# Redesigning a minibinder against a DUF4376 protein

The target was a DUF4376 domain-containing protein from Roseibium album, possibly a single domain of it.

Target sequence: MVQYGFFHPSIGYWETTGWPSDEYLLDYPSGWRQASPKPGENYHFDPDTDTWSPKLRAISRDEVNIERDRRNFLDIVFQGVNFQANQVSRGRISHVVTSAIAAIMAGAQVGDLSWHGQTDDFTWIAKDNTKVPMDAQTLLSLSQVMAERERRLVVAANSIKAMDPIPTDFKTNERYWP

Its site combined two helical stretches and a loop. The binder was a helical miniprotein of 74 residues.

Starting sequence: SSEMERIALEIIRALNEARERLRQARRRGDSAAVIAALASRVDTLEQALRFVYNVYGFEYMSEETLKRVEEVLA

The target's helices offered hydrophobic V97, I101, I104, M105 and L140 alongside polar Q137 and Q144, while the loop ran from G107 to V110. The binder met the site with I11 from its first helix and R41, T44, Q47 and F51 from its second.

All structures and binding effects described here were computed, not measured. Each trial made two swaps in the best binder so far, called the template.

Trial 1. The second helix received A to K at position 37 and T to N at position 44. A37 had no lasting contact, while T44 lay against target I104 and hydrogen-bonded to Q137. Predicted affinity rose sharply, and this became the template. N44 kept the Q137 bond and added one to the target's A108 backbone, while binder S40 bonded to target Q109 and binder L45 settled against M105. Since K37 made no lasting contact either, anchoring the loop through asparagine's amide seemed the likelier cause.

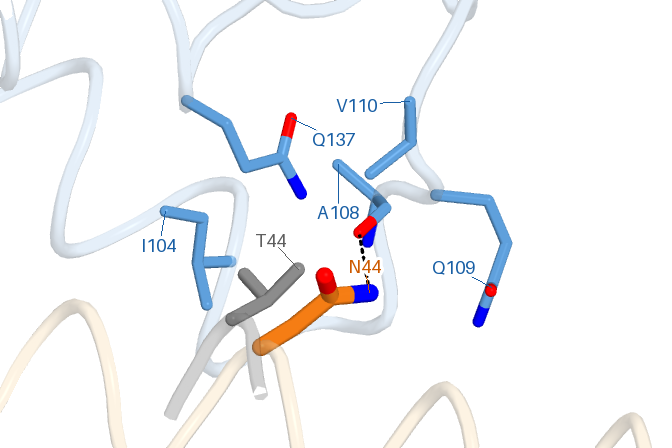
T to N at position 44 near target A108, Q109 and Q137, with the old side chain gray, the new one orange and target residues blue. The close-ups each come from a single predicted structure, whose polar contacts are dashed; the text follows the consensus of the predictions, so the two can differ.

Trial 2. R to T at position 41 came with Y to F at position 56. R41 had hydrogen-bonded to the backbone of target I104 and M105, and Y56 had grazed V97. Predicted affinity hardly moved, so the template stayed. T41 bonded to target Q109, F56 had no stable contact, and binder L45 gained I104. Arginine's backbone bonds appeared replaceable.

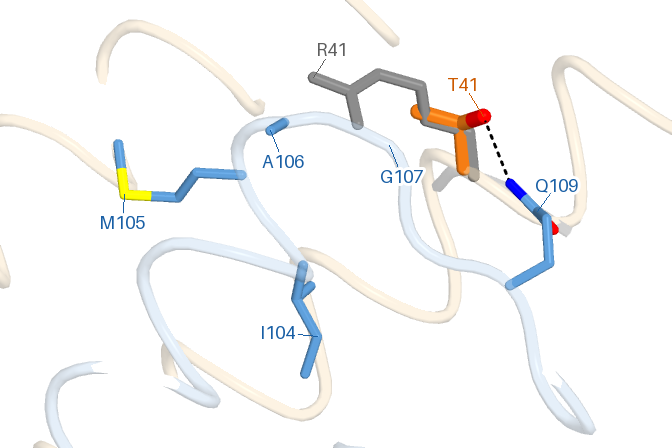
R to T at position 41, beside target I104, M105 and Q109.

Trial 3. The swaps were I to L at position 11 and A to R at position 48. I11 had rested on target I101 and M105, and A48 on I104. The pair was expected to hurt badly and was dropped. No reliable binding arrangement emerged. A long, charged arginine plausibly could not fit where alanine met a hydrophobic surface, though leucine may have contributed.

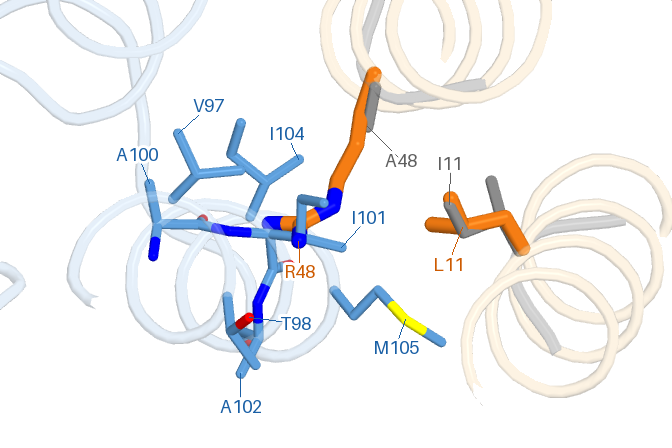
A to R at position 48 and I to L at position 11, overlaid on the template's pose near target I101, I104 and M105.

Trial 4. I to V at position 11 shortened the side chain touching target I101 and M105, while S to R at position 40 replaced a hydrogen-bond partner of Q109. Predicted affinity fell, and the template stood. V11 reached only M105, although binder I7 took up contact with I101, and R40 merely brushed Q109. Either the reduced packing or the lost bond could have been responsible.

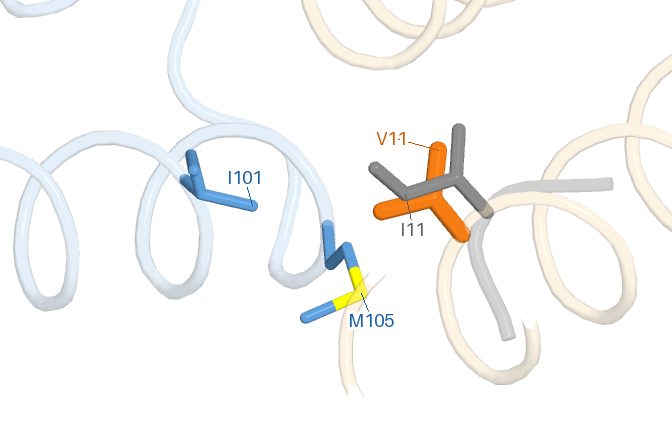
I to V at position 11, with target I101 and M105.

Trial 5. L to Y at position 45 was paired with V to S at position 55. L45 had leaned on target M105, and V55 on Q144 and A147. Predicted affinity fell steeply, and neither swap was kept. The binder could not be placed with confidence. Tyrosine may have been too bulky, or serine too small and polar to replace valine.

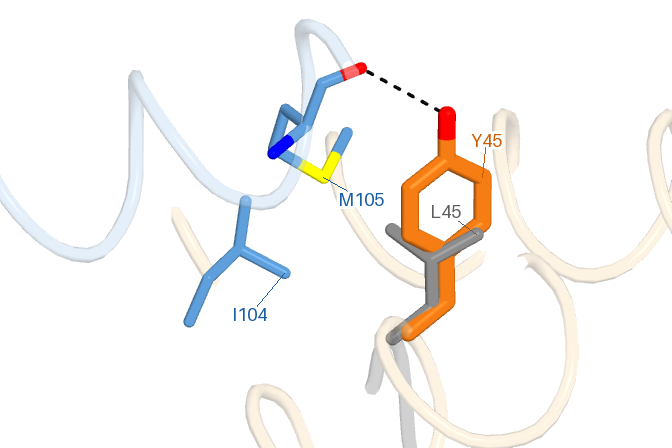
L to Y at position 45, near target I104 and M105.

Trial 6. E to I at position 10 and V to I at position 52 altered residues that only skimmed target M105 and I101, respectively. Together they were expected to hurt, and the template remained. Both isoleucines made fuller contact, but binder I11 lost I101 and binder L45 lost M105. The new packing apparently displaced existing packing instead of adding to it.

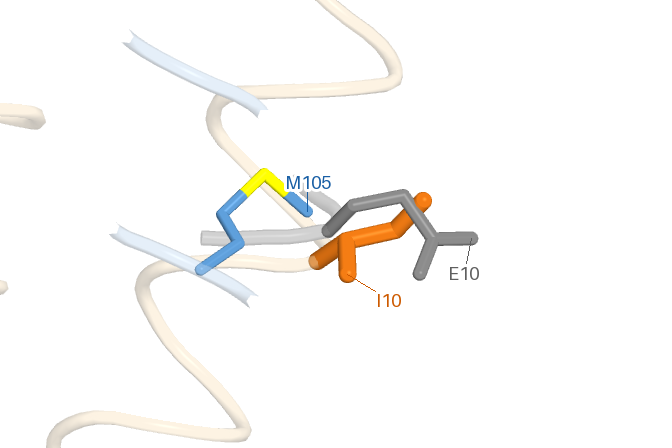
E to I at position 10, beside target M105.

Trial 7. Next came E to Q at position 10, at the edge of target M105, and N to G at position 44, which had bonded to A108 and Q137. Predicted affinity fell far below the template's, and the pair was discarded. Q10 lay against M105, but G44 only grazed target I104. Glycine removed the side-chain hydrogen bonds and tends to loosen helices, making it the likelier cause.

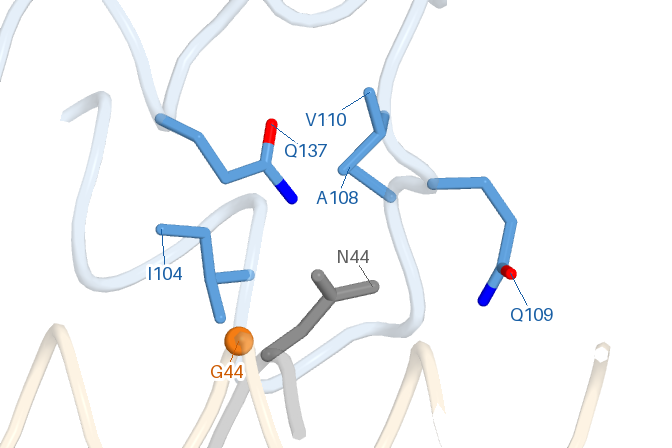
N to G at position 44, with target I104, A108 and Q137.

Trial 8. L to K at position 45 accompanied V to L at position 52. L45 had rested on target M105, and V52 had lightly touched I101. The swaps were expected to hurt greatly and were set aside. L52 pressed against I101, but K45 scarcely met I104 and M105, binder I11 lost I101, and binder R41 lost its backbone bonds. Charge probably suited this hydrophobic patch poorly, and enlarging position 52 again seemed to disturb I11.

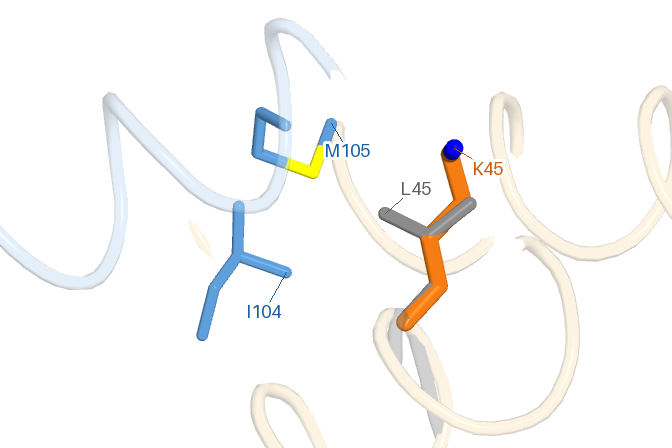
L to K at position 45, beside target I104 and M105.

Trial 9. This trial combined I to Y at position 11 with Q to H at position 47. I11 had contacted target I101 and M105, while Q47 lay along Q137 and bonded to its backbone. Predicted affinity fell, leaving the template unchanged. H47 preserved glutamine's contacts, and Y11 spread over target I101, I104 and M105, adding backbone hydrogen bonds. Binder A14 gained M105 while L45 lost it. The contacts did not clearly explain the decline.

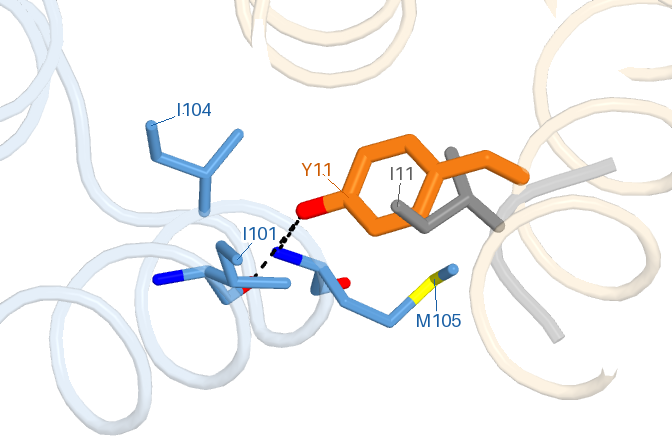
I to Y at position 11, with target I101, I104 and M105.

Trial 10. L to E at position 45 was joined by F to L at position 51. L45 had touched target M105, while F51 bridged both helical stretches through V97, I101, L140, S143 and Q144. A large fall in predicted affinity ruled the pair out. The modelled complex was too uncertain to read. Charge beside M105, loss of the broad aromatic ring, or both could have accounted for it.

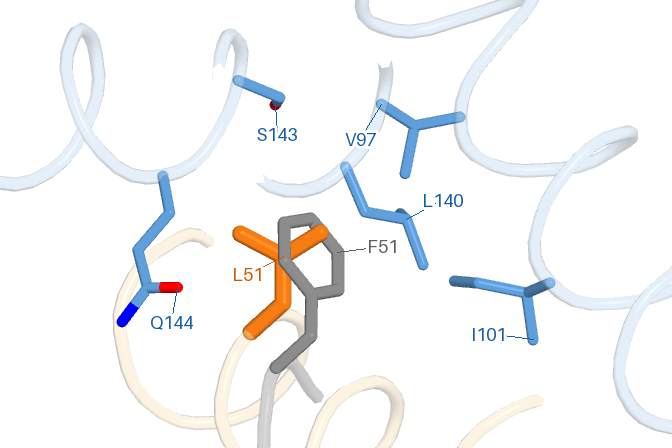
F to L at position 51, among target V97, I101, L140, S143 and Q144.

Trial 11. The swaps were I to E at position 7, which had brushed target I101, and N to K at position 44, the partner of A108 and Q137. Predicted affinity fell sharply, and the template was retained. The binder adopted a different pose in which neither new residue held a contact. Lysine probably could not reproduce asparagine's compact hydrogen bonding, though glutamate near hydrophobic I101 may also have mattered.

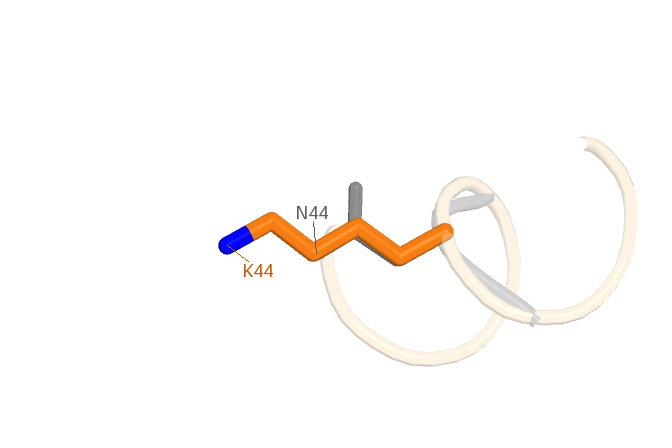
N to K at position 44, with the old binder overlaid on the new pose and no target residue near enough to draw.

Trial 12. Q to F at position 47 came with F to E at position 58. Q47 had bonded to the backbone of target Q137, whereas F58 had no regular partner. The pair was expected to help and entered the template. F47 lay against Q137 and L140, and E58 stayed free of the target. Binder I11 lost I101 and N44 lost its A108 bond, but covering hydrophobic L140 plausibly outweighed these losses. An indirect contribution from E58 remained possible.

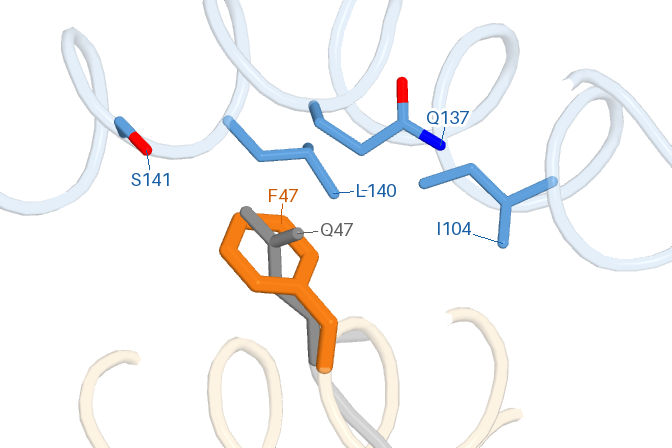
Q to F at position 47, near target Q137, L140 and S141.

Trial 13. E to M at position 3 was made alongside R to H at position 41. E3 had skimmed target T98, and R41 had bonded to the backbone of I104 and M105. Predicted affinity rose, and both swaps were carried forward. M3 still only skimmed T98, while H41 lightly touched target I104, M105, G107 and Q109. Binder I11 regained I101 and N44 regained A108, suggesting that the shorter histidine let other residues seat better.

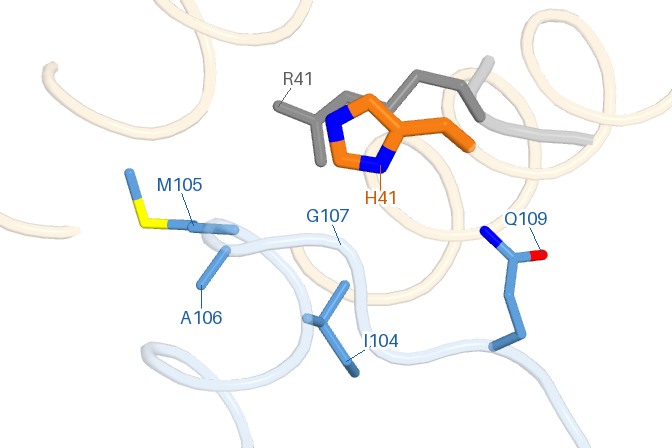
R to H at position 41, with target I104, M105, G107 and Q109.

Trial 14. E to Q at position 10 returned, now with F to A at position 47. E10 had grazed target M105, and F47 had covered Q137 and L140. The combination was expected to hurt and was not adopted. Q10 behaved much like glutamate, but A47 lost contact, and binder N44 lost a bond it had acquired to target Q109. This pointed to the value of the ring at position 47.

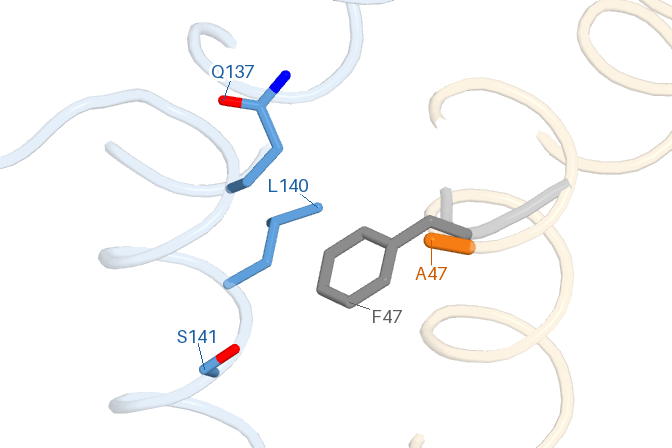
F to A at position 47, beside target Q137, L140 and S141.

Trial 15. M to E at position 3 restored the original residue at the fringe of target T98, and I to V at position 11 trimmed the partner of I101 and M105. Predicted affinity held about level, so the template stayed. E3 grazed T98, and V11 kept only M105. Unless the swaps offset each other, both mattered little, suggesting that H41 drove the gain in trial 13 and R40 the loss in trial 4.

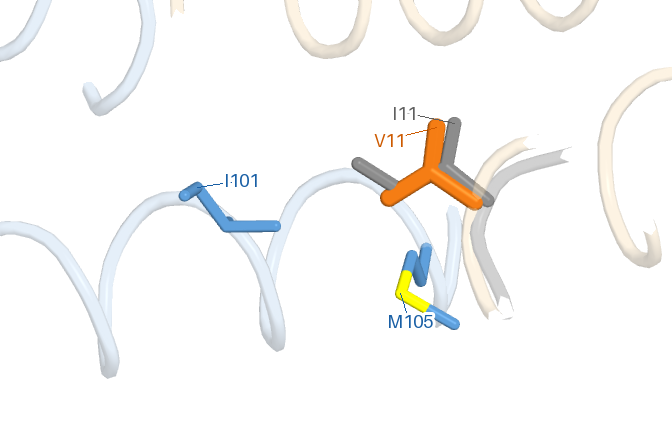
I to V at position 11, near target I101 and M105.

The best design was the template from trial 13, carrying M3, K37, H41, N44, F47 and E58. Its predicted affinity was far above that of the start, and its interface was modelled with confidence.

Final sequence: SSMMERIALEIIRALNEARERLRQARRRGDSAAVIAKLASHVDNLEFALRFVYNVYGEEYMSEETLKRVEEVLA

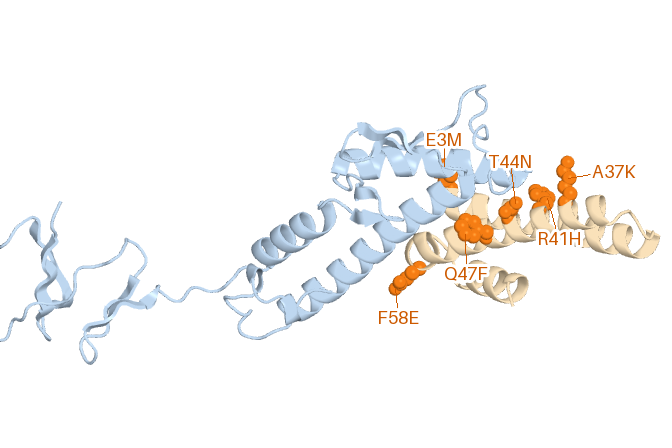
The final complex, with the target pale blue, the binder pale orange and side chains that differ from the start as orange spheres.

Against this target, the predictions favored a hydrophobic binder face with a polar anchor at the loop. Aromatic F51 spanned the target's helical stretches, and F47 covered Q137 and L140. Around them, aliphatic I7, I11 and L45 and small A48 met target I101, I104 and M105, while V55 met Q144 and A147. The anchor used short polar side chains, with binder N44 bonding to target A108, Q109 and Q137, and binder S40 to Q109. Position 41 did not need arginine, and position 11 appeared to tolerate valine. Although paired swaps left individual effects uncertain, the predictions argued against charge at binder positions 45 and 48, glycine or lysine at 44, extra bulk at 11, 40, 45 and 52, and smaller side chains at 47, 51 and 55.